Substitutions in a minibinder against a PucR helix-turn-helix protein

The target was a PucR C-terminal helix-turn-helix domain-containing protein from Actinomycetes.

Target sequence, possibly a single domain: MAAGSRVDSLRDARRSLLEARQVADAARHGRRDRTVFRLPHVGLAGLLHLLRDEPRLQTFVERELGGLLAYDARHPKERLLGTLRAYLDSGRNKSAAAAAAHLSRPALYERLSRIERILDADLDAVDTCMSLHVALLALDAIRD

Starting binder sequence: NSKEALKEFLRFLKEFLREIRRQHRAFMRRYNRLAREAREETEANGGDPDKLAEISEDEREGAEFEREMEAIFDEVEAQIDAMLAALN

Predicted structure:
Amino acid sequence: MAAGSRVDSLRDARRSLLEARQVADAARHGRRDRTVFRLPHVGLAGLLHLLRDEPRLQTFVERELGGLLAYDARHPKERLLGTLRAYLDSGRNKSAAAAAAHLSRPALYERLSRIERILDADLDAVDTCMSLHVALLALDAIRD
Amino acid sequence: NSKEALKEFLRFLKEFLREIRRQHRAFMRRYNRLAREAREETEANGGDPDKLAEISEDEREGAEFEREMEAIFDEVEAQIDAMLAALN
């Protein structure tokens, strides 16, 4: 093996390491300012980003959010997906969700009820909200 | 059912995470081996202090990266496990 090729190989590996570190840092910082509800914004969003072309992400998103996405496509000014995101990001605190969505509390309640009917889902159920929140993260990764 | 779909999806994420960890650890082993070989080569060729310093910095950066990535992997795995536990 030629002299100096070990140093050149190390430099190539270091370049790959620095690039990977930059990607990890970007994923970590992109969600650190959320104050009401904290998902593991450093790693899970990054993991889903790495999987963004995986068909199983799209399949899961369609299963969980497909009805709501189709509804919003037909009624673009209602933006119910944004209301769901505000609710889940606020830790299911309806006052905080209404503020984040720029809605009165009665308007928020009405929109949440509509989301429940469209998805056939109970938005007071922790398991349901966990699934929808993971699906929102997966949707974000697909759209990124 | 939605609960079982989420469990299946989370198990898939865990398997993918395990593969990423395997690839990361293989990369770090190769990185550390290359650093050792570069140092041996440099020392055999006169021990240029600037090259040795560069290799030492690369070793330090590799160790920091390894520690940081393992902490991220642990955090993601713990979150997936917590979600799976909550679904039982």

All structures and binding outcomes described here were computed, and none was measured.

The first candidate combined L6Q and E41N in the binder's first helix. L6 had rested against target F60, M130, S131 and V134, while E41 had touched target G4 and R6. The pair ranked level with the start, which remained the parent sequence. Q6 hydrogen-bonded to target E64 and S131, perhaps offsetting lost nonpolar packing, and N41 only grazed the target.

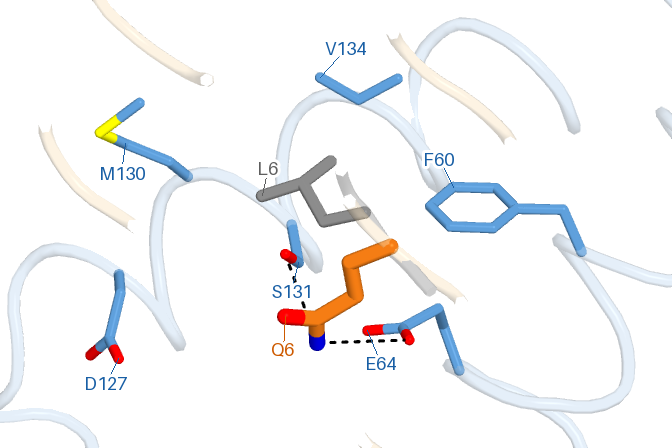
L6Q near target F60, E64, M130 and S131, with the old side chain gray, the new one orange and target residues blue. Each close-up shows one of several predicted models, with close polar atoms joined by dashes; a bond that most other predictions lack is treated as absent in the text.

L13Y altered a first-helix leucine that lay against target L47 and L48. It was predicted to weaken binding greatly and was dropped. No reliable bound arrangement emerged, so it is only an inference that this nonpolar site lacked room for the ring.

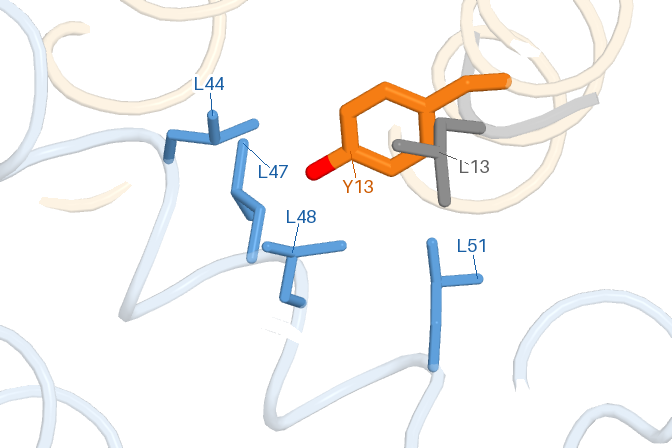
L13Y with target L44, L47, L48 and L51.

Y31F removed the hydroxyl from a first-helix ring that touched target L10, A13, R14 and L17. The ranking hardly moved, and the parent sequence stood. Phenylalanine kept the same partners, suggesting that the hydroxyl contributed little.

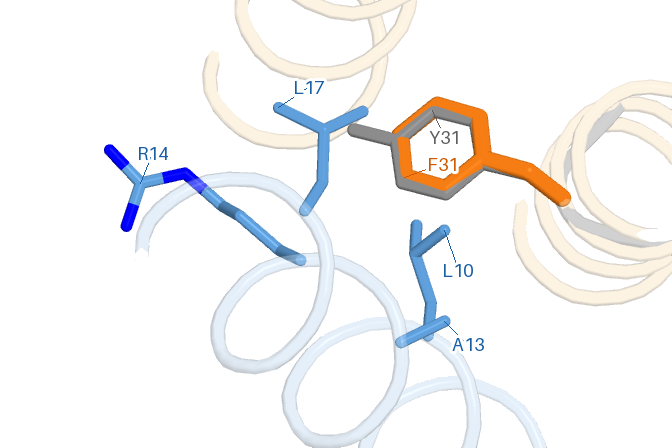
Y31F with target L10, A13, R14 and L17.

Further along that helix, A38E replaced an alanine nestled among target R6, V7 and L10. Predicted affinity stayed about the same, and alanine was retained. E38 touched only L10, and binder E41 lost its packing against target G4 and R6, apparently at little net cost.

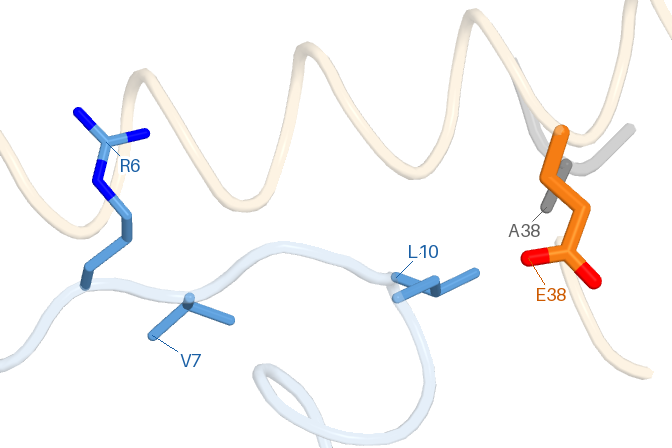
A38E beside target R6, V7 and L10.

In the second helix, E75D shortened a side chain that only brushed target P40. This candidate ranked alongside the parent sequence and was not kept. D75 had no lasting target contact, as might be expected at a peripheral position.

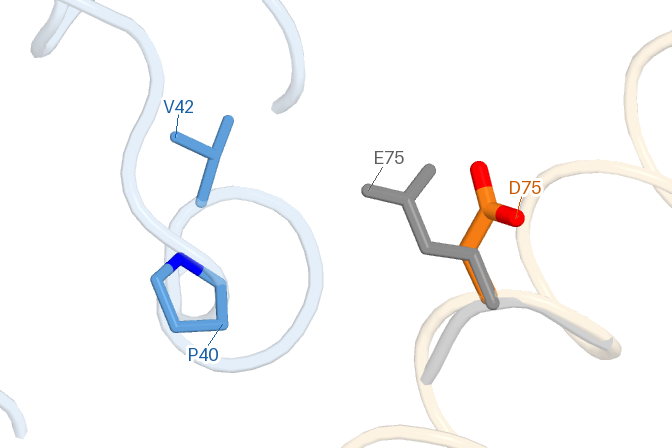
E75D near target P40 and V42.

E54K reversed the charge of a second-helix residue that formed a salt bridge with target R11. It was expected to leave affinity essentially unchanged and was set aside. The bridge disappeared, while binder I72 gained contact with target R28. The ion pair therefore seemed dispensable, as those exposed to water often are.

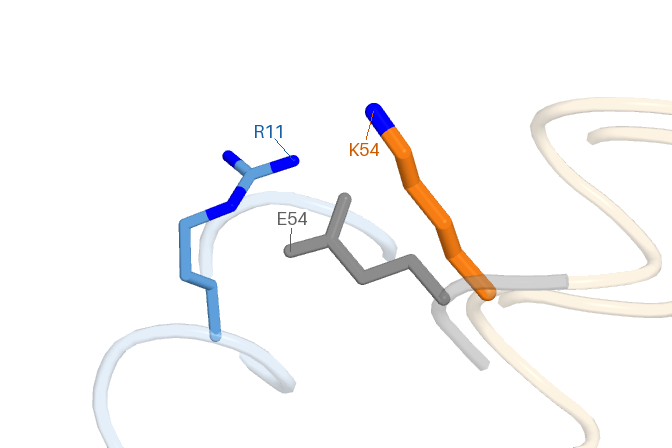
E54K near target R11.

The next candidate joined Y31F, at the ring lying across target L10, A13, R14 and L17, with S56E, at a second-helix serine without a steady partner. Predicted binding was little altered, and neither was adopted. F31 kept its contacts except R14, and E56 did not engage the target.

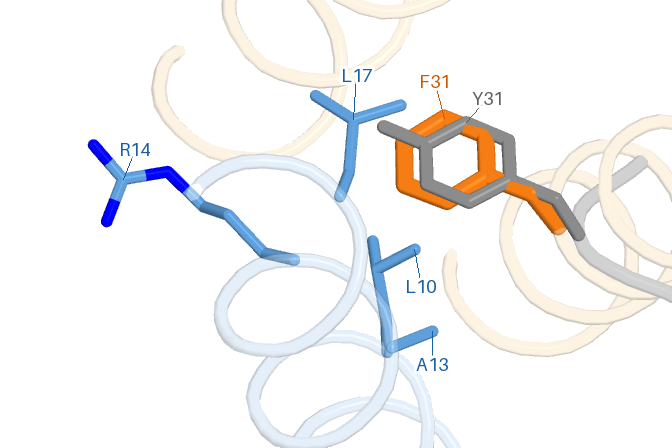
Y31F, made with S56E, beside target L10, A13, R14 and L17.

F9L and M83L were tried together. F9, in the first helix, had touched target L48, L57, F60 and V134, and M83, in the second, target M130. The candidate ranked about equally, leaving the parent sequence in place. L9 reached only L57 and F60, while L83 still met M130. New contacts, including a salt bridge from binder K3 to target D127, may have compensated.

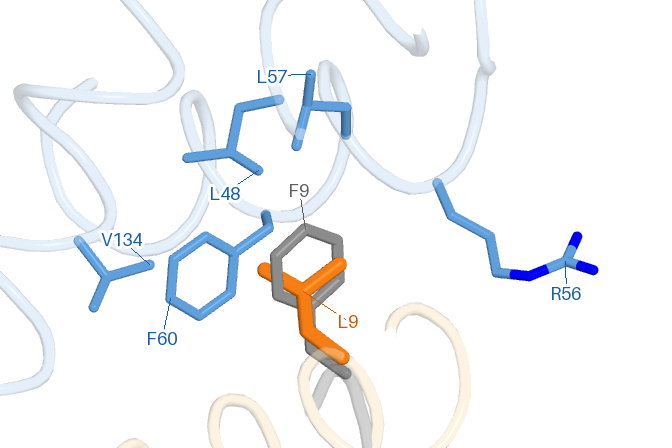
F9L among target L48, L57, F60 and V134.

A5N and D58A changed a first-helix alanine that touched target R63 and a second-helix aspartate that lay against target L10 and formed a salt bridge with R14. Together they were predicted to strengthen binding, and this candidate became the parent sequence. N5 only skimmed target F60, R63 and E64, while A58 kept L10 and lost R14. These contacts do not explain the gain. Alanine may have spared the cost of partly burying a charge, but neither substitution was tested alone.

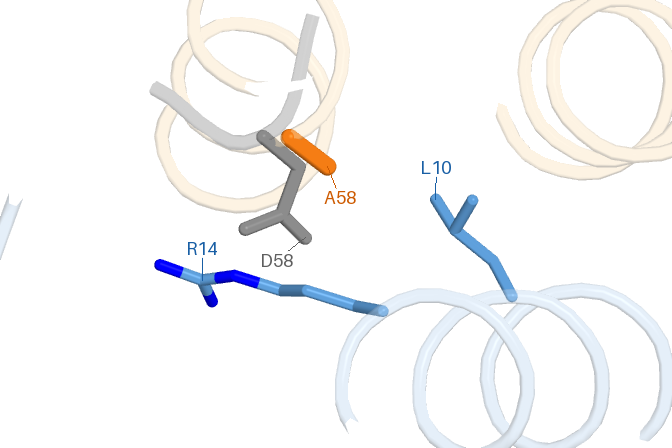
D58A beside target L10 and R14.

M83L was then made alone, at the methionine touching target M130. It made no appreciable difference to the ranking and was not retained. Leucine preserved the contact, so either nonpolar side chain appeared adequate.

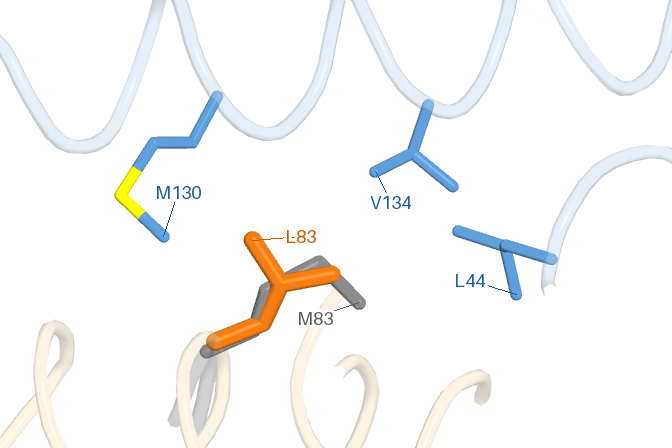
M83L near target L44, M130 and V134.

A38I enlarged the alanine facing target R6, V7 and L10. This substitution was expected to reduce affinity and was discarded. Isoleucine kept those partners, but binder E37 lost its packing against R6, and binder E41 traded a hydrogen bond to the target G4 backbone for a salt bridge with R6. A branched side chain may have been harder to accommodate than the flexible glutamate tolerated earlier.

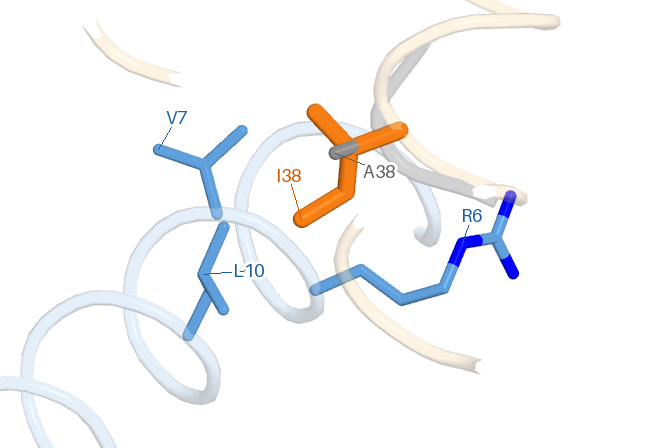
A38I beside target R6, V7 and L10.

F9I with Y31R replaced two aromatic residues, the former touching target L48, L57, F60 and V134 and the latter target L10, A13, R14 and L17. The candidate ranked worse and was dropped. I9 retained only L57 and F60, R31 retained only L17, and binder L6 lost F60. Thinner packing was a plausible cause, although the responsibility could not be divided between the substitutions.

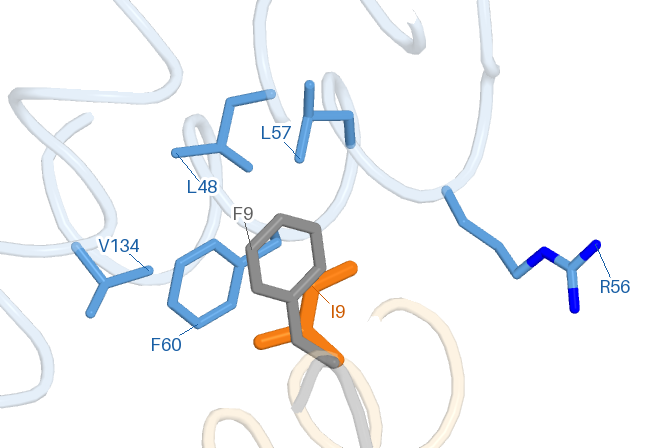
F9I among target L48, L57, F60 and V134.

A38Y put a ring in place of the alanine next to target R6, V7 and L10. Binding was predicted to weaken, so alanine stayed. Y38 missed R6, binder Y31 lost L10, and binder E41 again lost its hydrogen bond to target G4. As with isoleucine, rigid bulk seemed to disturb the neighbors.

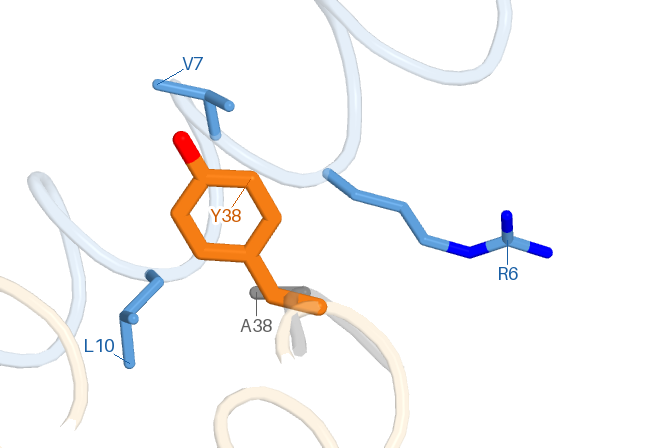
A38Y beside target R6, V7 and L10.

L13F and I20V were combined in the first helix, where L13 touched target L47 and L48 and I20 lightly brushed target L47 and L50. The pair ranked far worse and was abandoned. F13 added contacts with target L44 and L51, but binder F16 lost L47, and V20 only grazed L50. The effect of I20V was not isolated, yet the resemblance to L13Y suggested that a ring at position 13 crowded the site, however many residues it touched.

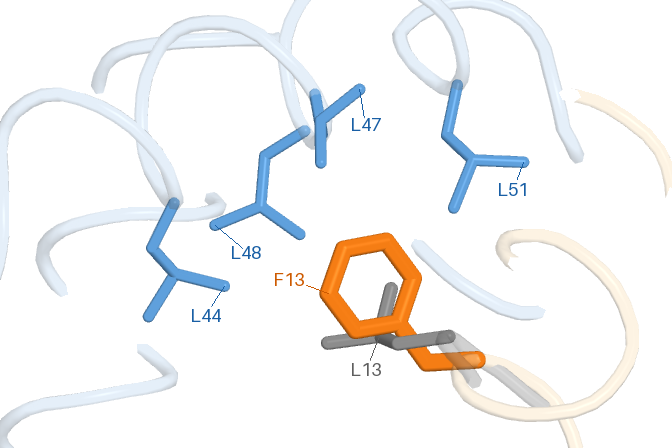
L13F with target L44, L47, L48 and L51.

I72W replaced a second-helix isoleucine that had touched target V42 in the starting design but had no steady contact in the parent sequence. It was expected to enhance affinity and was carried forward. W72 lay against target R28, G46, L47 and L50 and hydrogen-bonded to the backbone of target G43. The indole probably spanned a gap that isoleucine could not, offering both a broad face and an NH donor.

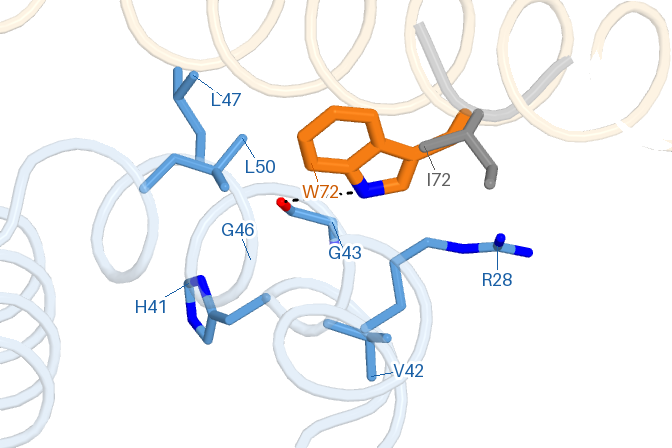
I72W among target R28, G43, G46, L47 and L50.

On this new parent sequence, Y31F again altered the ring touching target L10, A13, R14 and L17. The ranking was much the same, and tyrosine remained. Those contacts all persisted, further evidence that the ring mattered more than its hydroxyl.

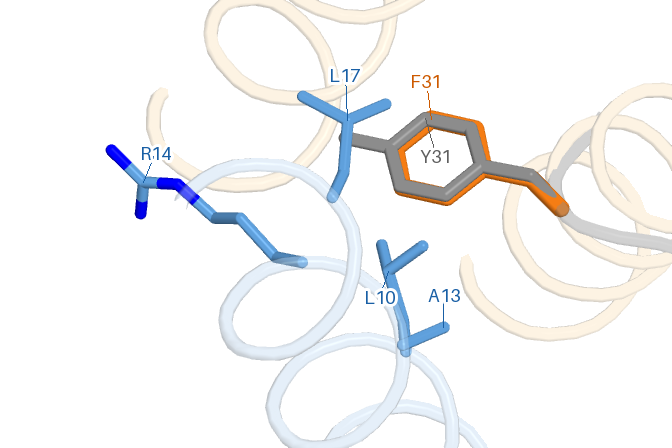
Y31F against target L10, A13, R14 and L17.

F27Y added a hydroxyl to a first-helix ring resting on target S16 and L17. The substitution was predicted to weaken binding and was not kept. Y27 hydrogen-bonded to the backbone of target A13 and L17 but no longer packed against S16. The new bonds may not have repaid the cost of stripping water from the hydroxyl.

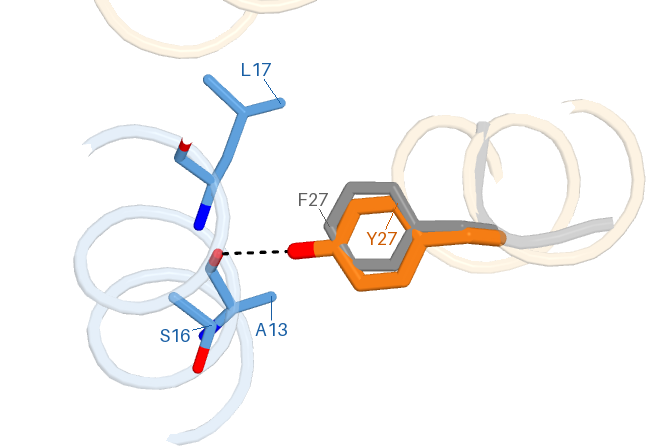
F27Y beside target A13, S16 and L17.

L17F enlarged the binder's own L17, a first-helix residue touching target L47. It ranked worse than the parent sequence and was discarded. Phenylalanine still touched only L47, so the contacts offered no clear explanation.

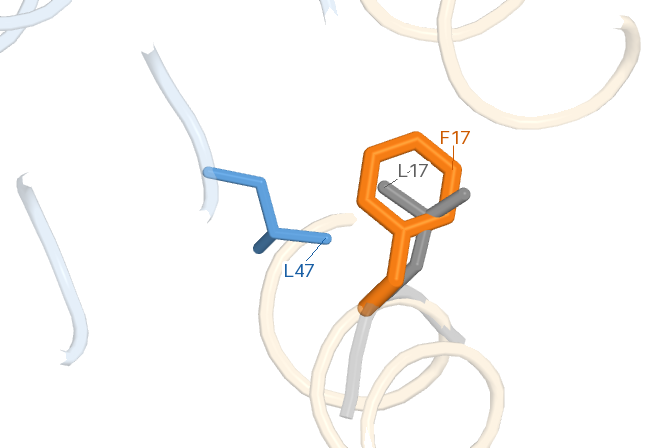
Binder L17F near target L47.

The best design overall carried A5N, D58A and I72W. It ranked far better than the start, and its interface was predicted with confidence.

Final binder sequence: NSKENLKEFLRFLKEFLREIRRQHRAFMRRYNRLAREAREETEANGGDPDKLAEISEAEREGAEFEREMEAWFDEVEAQIDAMLAALN

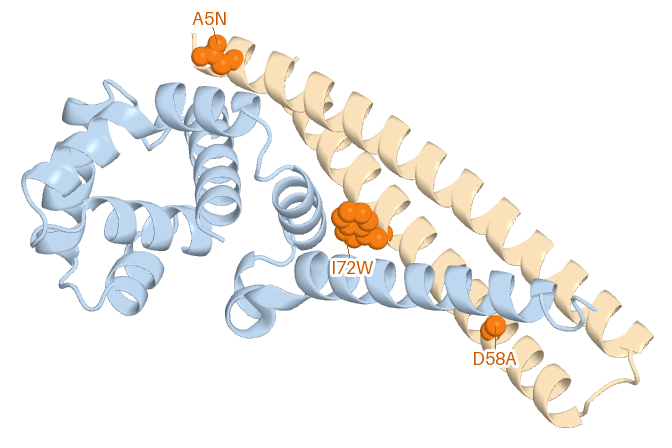
The final complex, with the target pale blue, the binder pale orange and the side chains changed by A5N, D58A and I72W as orange spheres.

The predictions favor a binder that covers two largely nonpolar areas of this target. Binder L6, F9, F12, L13, F16 and L17 covered the area around target L47, L48, L51, F60 and V134, with a tryptophan at position 72 adding packing and a backbone hydrogen bond. Binder F27, Y31, L34 and A38 followed the target helix bearing L10 and L17. Binder glutamates paired with target R6, R11, R14 and R21, although the R11 bridge appeared expendable.

The favored side chains are leucine at binder positions 13 and 17, phenylalanine at 27, tyrosine or phenylalanine at 31, a small residue such as alanine at 38, and alanine at 58 together with asparagine at 5. Methionine and leucine served equally at 83. The predictions argue most strongly against a ring at 13, and also against phenylalanine at 17, a hydroxyl on the ring at 27, branched or aromatic bulk at 38, and isoleucine at 9 combined with arginine at 31.